# Tuning a nanobody against a Mesorhizobium tail assembly chaperone

The target is a tail assembly chaperone from Mesorhizobium sp., or possibly one domain of it. The binder is a 126-residue nanobody (VHH).

Target sequence: MGMTKYFVDENGGYIGGYDGAEPPAGATEVPTAPDDARQVWQDGAWSAVEDLIVVPDTISDRQFFQALAVPPYSIISQAEALAAVKTGEIPVAMTALVGLLPEASRFGAEMLLSGATEFKRAHPLTAVFGQAFGWTESQVDQFWIDASKL

Starting nanobody: QVQLQESGGGLVQAGGSLTLSCAVSGLTYSLNWSGWFRQAPGKEREFVAAISKVFGNTYYTDSVKGRFTISRDNAKNTVFLQMNSLKPEDTAVYYCAAPVVLLKELIRRPEAWAYWGQGTQVTVSS

Backbone model:
């Protein structure tokens, strides 16, 4: 029974497991394979899987409003989230937010909030939501991640 | 109708500590920021500190950084200001504030805040 040996490159990136085959030049043997090939070997351990979570580009309108209505966020009521998804009714806090926008931007924001089927992380209005909610950009990222699991 | 009620002010010697509290009622879901401002005699009302609802991000005016800590108890709808290493120049009426909706870049501006308490006097003697 051949014993599999596991290797990383000079940056700690996982190269693969080898059963007697020759690894690439410069590879360093490590005692275990990672749980995910994107983990990095550093200081005698694989990096945490949580460090590999990618922020989704989009979430659905249902995910967006649902996430806003449940803990830990609870920015809108659950009744408001249901109304937004069912009828496009804009929650009160977001109507107030639209009022803070430059006049030229207000109609577009209303159309997005009432009628969009998805919300993009990179949309300029998303950054405005973050400011109104008091979030950093990484916290907006976390919201998108949380919402994407719904 | 939103009501804000401050408490905890008083007289304290320089180097001392006080904790201010602000009880918030009548506002359930539009309170995304809580803030503290202060007004010394003959001066404009100035920003002291703010905290966001969900993540608890905190912001301070430079003169109080490292000495004051804003915090929030969401279950009790209460905002706190812990003031340590107090100086005579901290003497002021302290006001709790809340917005309807407020962009982060405007948190330092008193005119951007919609609701105010009656204030509590803090006096720091030398």

The target's site combines helical residues, including Ala96, Leu100, Gln131, Ala132, Phe133 and Gln139, with loop residues such as Tyr73, Gly134 and Trp135. Nanobody numbering is sequential, not Kabat or IMGT. All structures and binding changes here are computed, with nothing measured in the lab. Each round modifies the parent, meaning the best design so far.

## Round 1: F55M

Binder Phe55, in CDR2, packs against target Tyr73, Trp135 and Gln139. The F55M variant is predicted to be less able to bind, and the parent stays. No reliable pose emerges. Flexible methionine may be a poor substitute for a flat ring among aromatic neighbours.

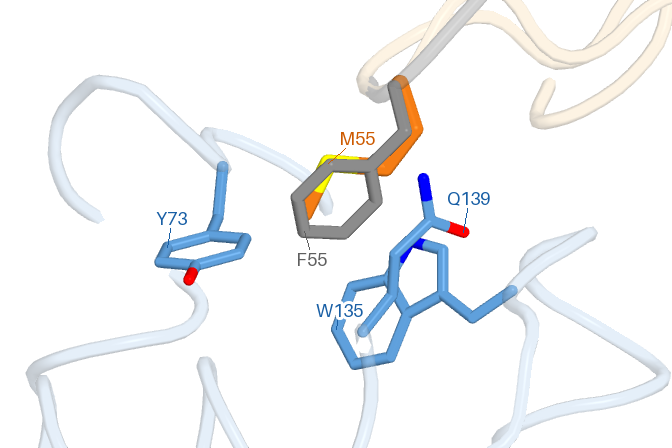
F55M beside target Tyr73, Trp135 and Gln139, with the old side chain gray, the new one orange and target residues blue. Here and below, any dashes link polar atoms that lie close in one sampled model; some don't hold up in repeat predictions, and the text doesn't count them.

## Round 2: Y29I/S52P

Binder Tyr29 (CDR1) grazes target Ile75, while Ser52 (CDR2) sits against target Gly134 and hydrogen-bonds to its backbone. Y29I/S52P probably impairs predicted binding and is dropped. The pose is uncertain. Proline lacks serine's hydroxyl and constrains the backbone, but either swap could be responsible.

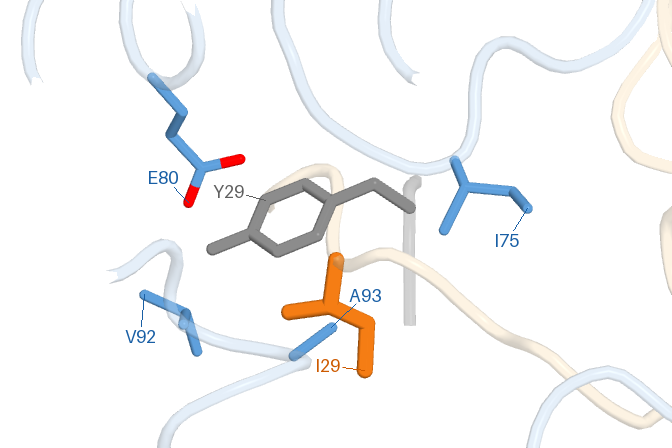
Y29I with target Ile75, Glu80, Val92 and Ala93.

## Round 3: L103F

Binder Leu103, in CDR3, rests on target Gln131 and Ala132. With L103F applied, modelled binding is roughly maintained, so the parent stays. The ring also reaches target Leu97, Leu100 and Val128, while binder Lys104 stops packing on Gln131. There seems to be room for bulk, but little reward.

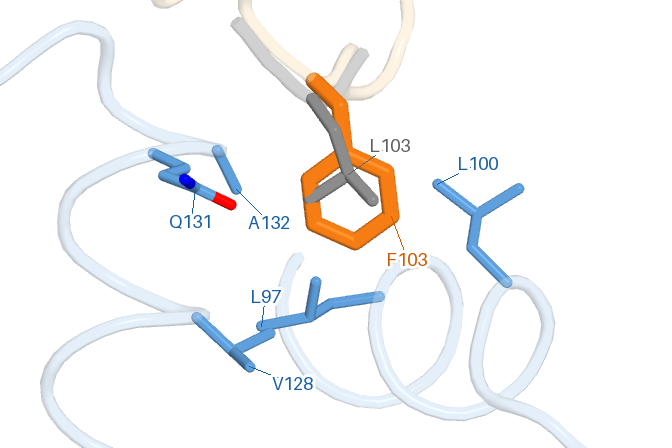
L103F with target Leu97, Leu100, Val128, Gln131 and Ala132.

## Round 4: L102V

Binder Leu102 (CDR3) only brushes target Gln131 and Ala132. The L102V variant is expected to bind better and becomes the parent. Valine's own contacts remain light, now including target Leu100, but binder Trp33 gains packing on target Phe133. A compact, branched residue may help the loop settle.

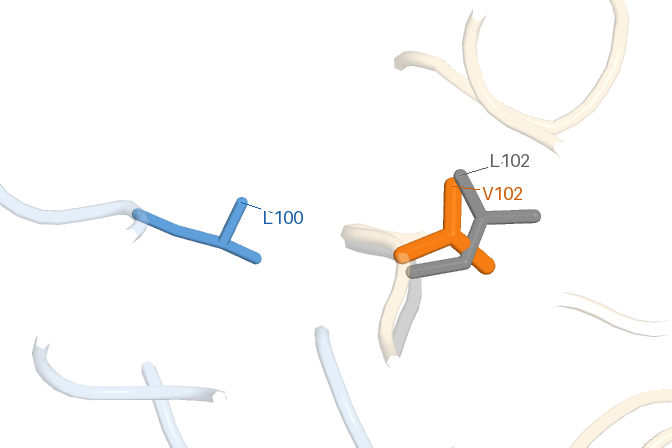
L102V beside target Leu100.

## Round 5: F55L/L103I

Binder Phe55 lies against target Tyr73, Trp135 and Gln139, and Leu103 against target Leu100, Gln131 and Ala132. F55L/L103I is predicted to impair binding severely and is discarded. No dependable pose results. Losing the ring fits round 1, though isoleucine may contribute too.

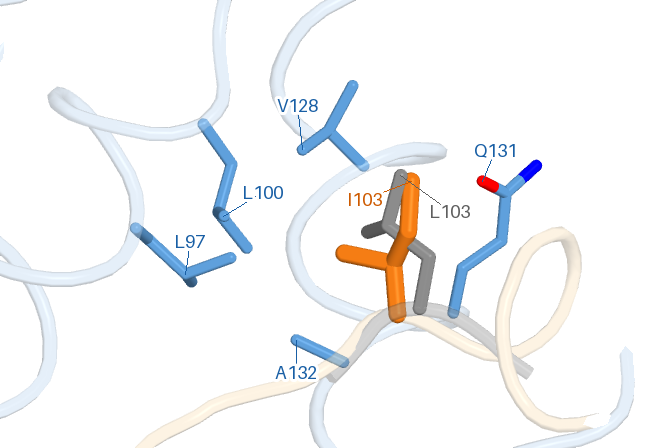
L103I with target Leu97, Leu100, Val128, Gln131 and Ala132.

## Round 6: V102G

Binder Val102 lightly touches target Leu100, Gln131 and Ala132. With V102G applied, computed binding is reduced, so valine stays. Glycine just grazes target Phe133 and nearby contacts reshuffle: binder Val101, for example, trades target Leu100 for Ala93. Glycine probably leaves CDR3 too flexible.

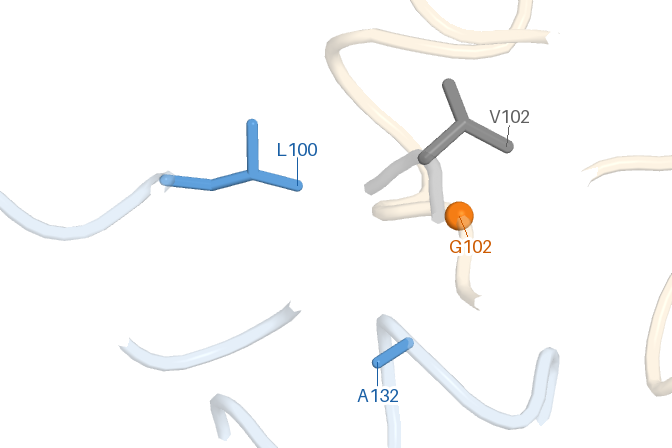
V102G beside target Leu100 and Ala132.

## Round 7: S52T/R108E

Binder Ser52 packs on target Gly134, while Arg108 (CDR3) has no lasting target contact. The S52T/R108E variant is predicted to bind better, and both swaps carry forward. Threonine keeps the Gly134 contact and Glu108 makes no stable one. Binder Trp33 and Leu103 lose packing on target Phe133 and Leu100, respectively. The contacts don't explain the gain, and neither swap can claim it alone.

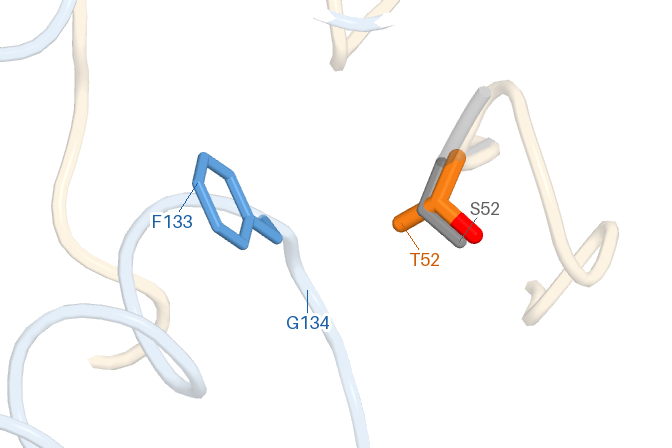
S52T beside target Phe133 and Gly134.

## Round 8: T52L

Binder Thr52 sits against target Gly134. T52L is expected to impair binding sharply, so threonine stays. The variant has no trustworthy pose. Glycine lets a partner come very close to the backbone, and leucine is probably too large for that approach.

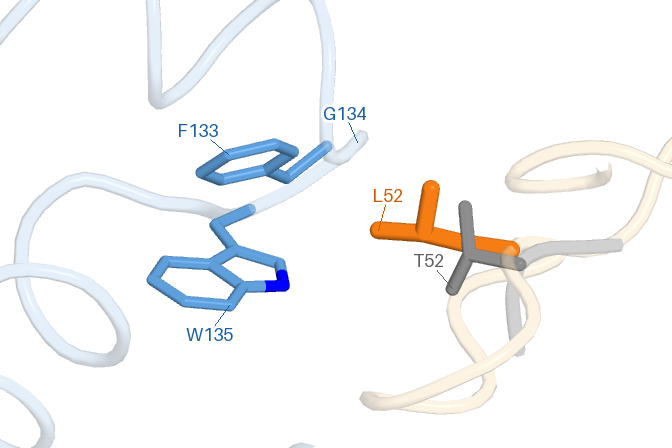
T52L laid onto the parent's pose, with target Phe133, Gly134 and Trp135.

## Round 9: L103I

Binder Leu103 now packs on target Ala132. With L103I applied alone, predicted binding is reduced, and the parent stays. Isoleucine keeps that contact, but binder Lys104 loses its packing on target Gln131. Since phenylalanine was tolerated, branching next to the backbone is a likelier problem than size.

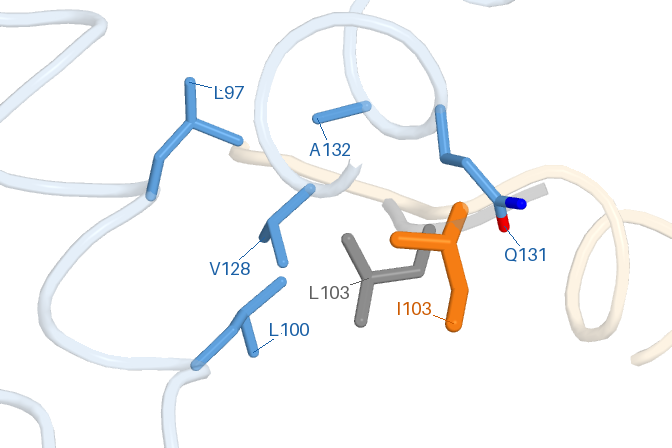
L103I with target Leu97, Leu100, Val128, Gln131 and Ala132.

## Round 10: E105S

Binder Glu105 (CDR3) skims target Gln131. The E105S variant is modelled as about equally able to bind and is not kept. Serine touches Gln131 just as lightly, suggesting that neither length nor charge matters much here.

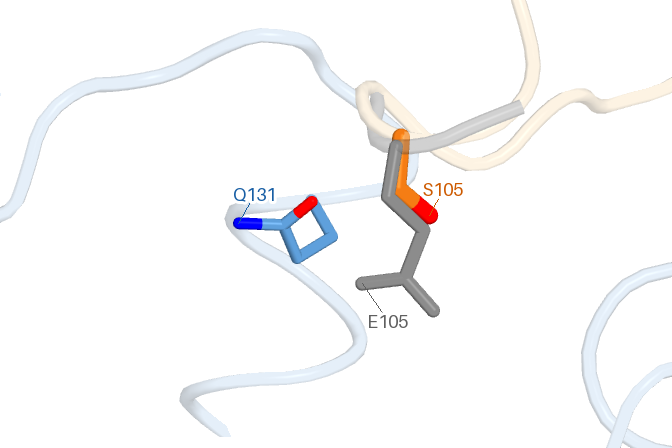
E105S beside target Gln131.

## Round 11: F55H/Y59L

Binder Phe55 contacts target Tyr73, Trp135 and Gln139, while Tyr59 (CDR2) grazes target Gly134. F55H/Y59L is predicted to weaken binding greatly and is dropped. No convincing pose forms. Histidine's smaller, polar ring may suit this patch poorly, but its effect can't be separated from that of Y59L.

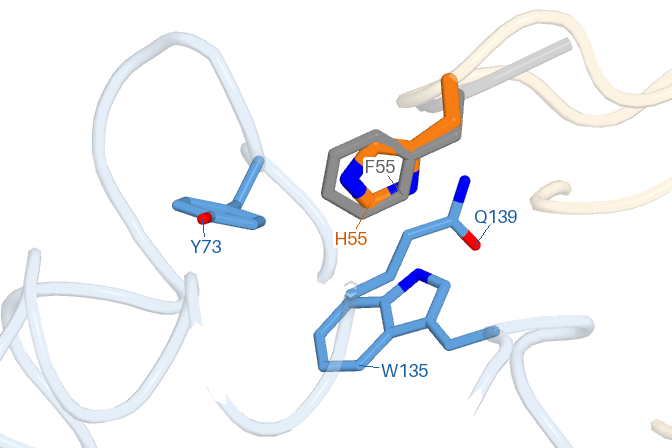
F55H with target Tyr73, Trp135 and Gln139.

## Round 12: F55Y

This swap adds a hydroxyl to binder Phe55, which faces target Tyr73, Trp135 and Gln139. With F55Y applied, expected binding is reduced, so phenylalanine stays. Tyrosine keeps the packing and adds hydrogen bonds to Tyr73 and the Gln139 backbone, while binder Trp33 regains target Phe133. Contacts alone don't explain the loss; perhaps the new bonds fail to repay stripping water from the hydroxyl.

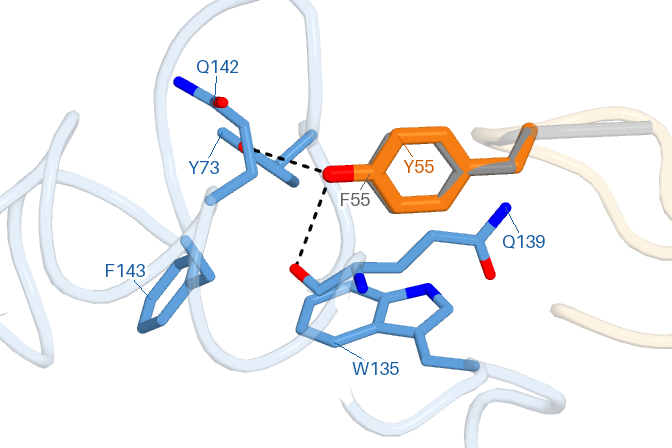
F55Y with target Tyr73, Trp135, Gln139, Gln142 and Phe143.

## Round 13: N57K

Binder Asn57 (CDR2) hydrogen-bonds to target Gln139 and the Gly134 backbone. The N57K variant is predicted to be far less able to bind and is discarded. Its pose is unreliable. Long, charged lysine probably cannot reproduce the bonding geometry of a short amide.

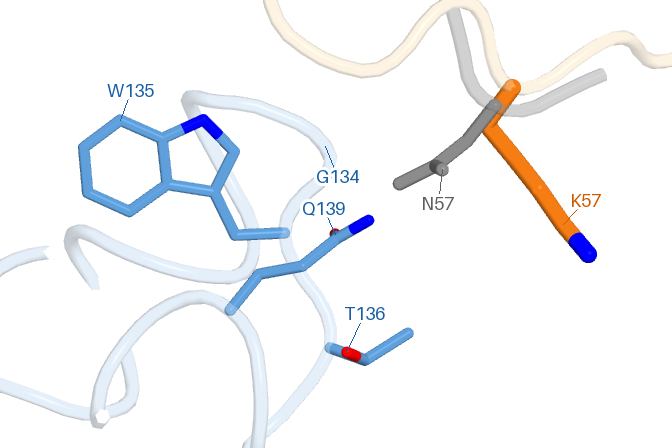
N57K with target Gly134, Trp135, Thr136 and Gln139.

## Round 14: P99V

Binder Pro99, early in CDR3, has no persistent target contact. P99V improves computed binding greatly and gives the new parent.

Valine has none either, but the interface shifts. Binder Trp33, Val54 and Val100 gain packing on target Phe133, Trp135 and Ala93, respectively. Binder Val101 and Leu103 lose packing on target Leu97 and Ala132, and Lys104 loses its backbone hydrogen bond to target Gln131. Removing proline's constraint plausibly lets CDR3 seat differently.

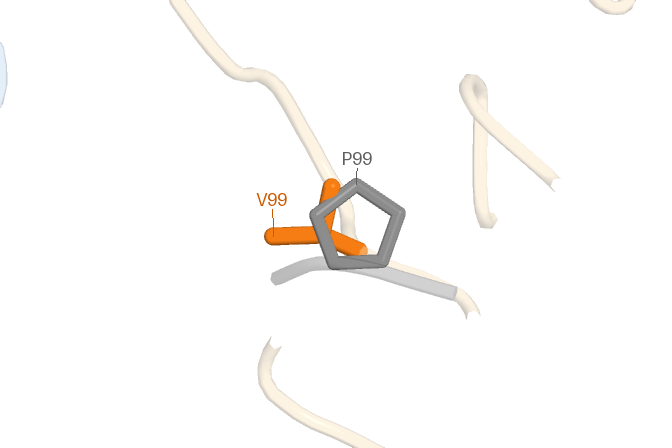
P99V, with no target residue close enough to draw.

## Round 15: V54I/V100L

Binder Val54 (CDR2) packs on target Tyr73, Ile75 and Trp135, and Val100 (CDR3) on target Ala93 and Ala96. With V54I/V100L applied, modelled binding is much reduced, so both valines stay. Ile54 keeps the same partners, while Leu100 trades Ala96 for target Val92. Binder Asn32 gains a hydrogen bond to the target's Phe133 backbone, but Lys53 loses its bond to the Ser74 backbone and Tyr29 leaves Val92. Extra bulk at either position may push the binder out of register.

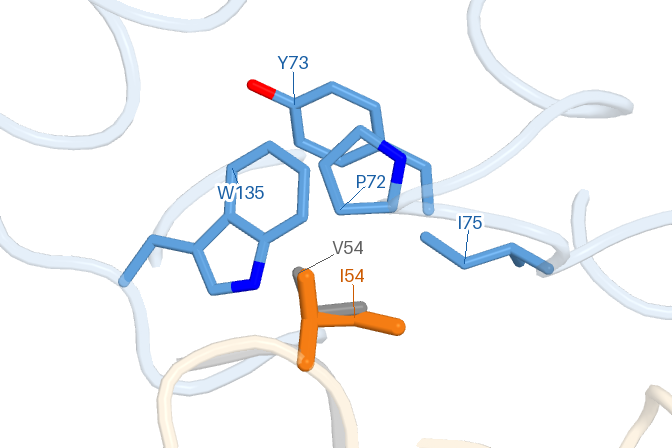
V54I with target Pro72, Tyr73, Ile75 and Trp135.

## Round 16: N32F

Binder Asn32 (CDR1) rests on target Phe133. The N32F variant is expected to bind less well and is dropped. The ring also reaches target Ile75, but binder Ser30, Thr52 and Lys53 lose their respective contacts with target Ile75, Gly134 and Ser74. It probably crowds out its neighbours.

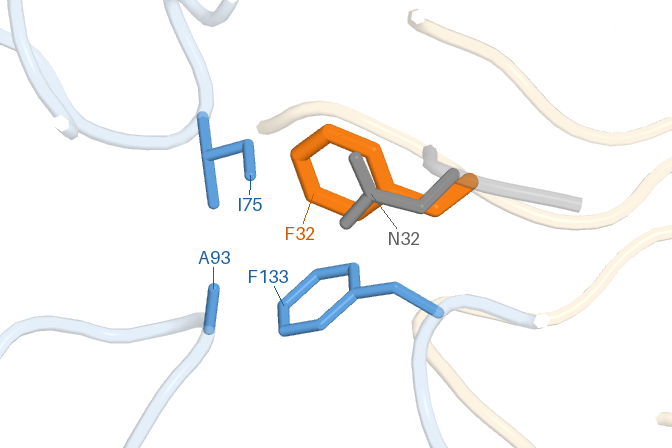
N32F with target Ile75, Ala93 and Phe133.

## Round 17: Y29H

Binder Tyr29 now packs on target Val92. Y29H makes little difference to predicted binding, and the parent stays. Histidine keeps the contact, so a smaller ring seems sufficient.

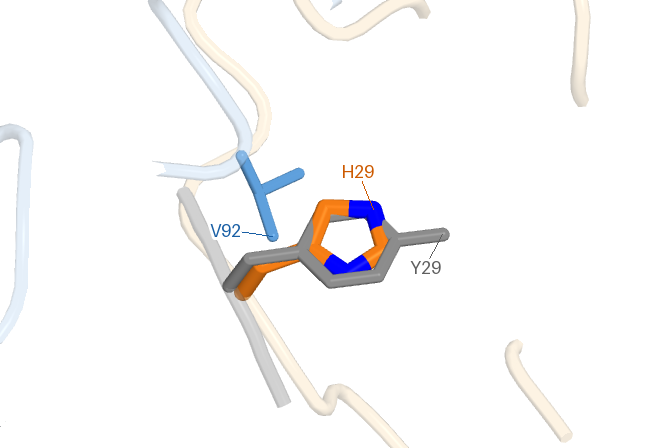
Y29H beside target Val92.

## Round 18: N57L

Binder Asn57 still hydrogen-bonds to target Gln139 and the Gly134 backbone. With N57L applied, computed binding falls steeply, so asparagine stays. Leucine only brushes target Gly134, Trp135 and Gln139. Binder Ser30 and Thr52 lose their packing, and Tyr29 moves from target Val92 to Ile76 and Ser77. Leucine is similar in size to asparagine, so the missing amide is the likely cause.

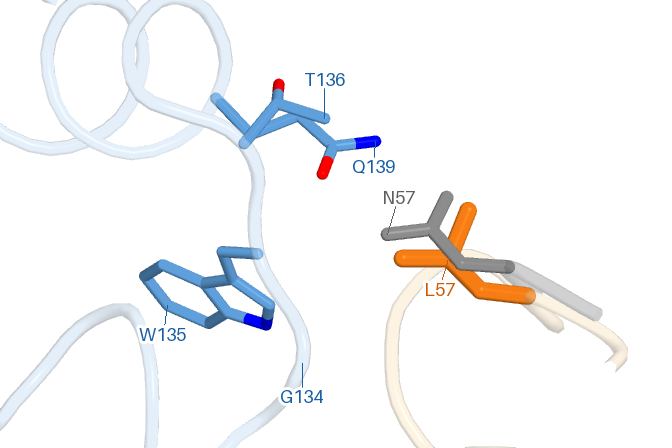
N57L with target Gly134, Trp135, Thr136 and Gln139.

## What this target wants

The best design is the round 14 parent, carrying S52T/P99V/L102V/R108E. It has a confidently modelled interface and is predicted to bind far better than the start.

Final nanobody: QVQLQESGGGLVQAGGSLTLSCAVSGLTYSLNWSGWFRQAPGKEREFVAAITKVFGNTYYTDSVKGRFTISRDNAKNTVFLQMNSLKPEDTAVYYCAAVVVVLKELIERPEAWAYWGQGTQVTVSS

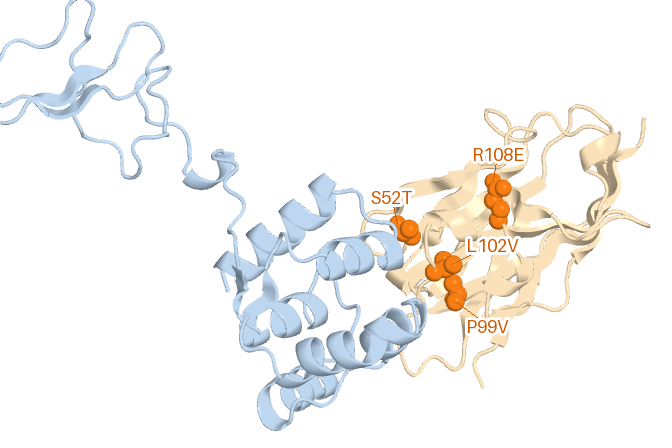
The final complex, with the target pale blue, the binder pale orange and side chains changed from the start as orange spheres.

In CDR2, the predictions favor Phe55 against target Tyr73 and Trp135, Asn57 bonding to target Gly134 and Gln139, and a small residue such as Thr52 against Gly134. Binder Val54 adds hydrophobic packing, and Lys53 bonds to the target's Ser74 backbone. In CDR1, they favor compact Asn32 beside target Phe133, with Trp33 packing there and bonding to the target's Ala132 backbone.

In CDR3, they favor valines from 99 to 102. Binder Val100 and Val101 cover the target's hydrophobic helical surface around Ala93, Ala96 and Leu100, and Val102 pairs backbone to backbone with target Ala132. Val99 appears to help by shaping the loop.

Binder positions 29 and 105 look more forgiving, and 103 accepted phenylalanine but not isoleucine. The predictions argue against replacing Phe55 or Asn57, adding bulk at 32 or 52, enlarging 54 and 100 together, and using proline at 99 or glycine at 102.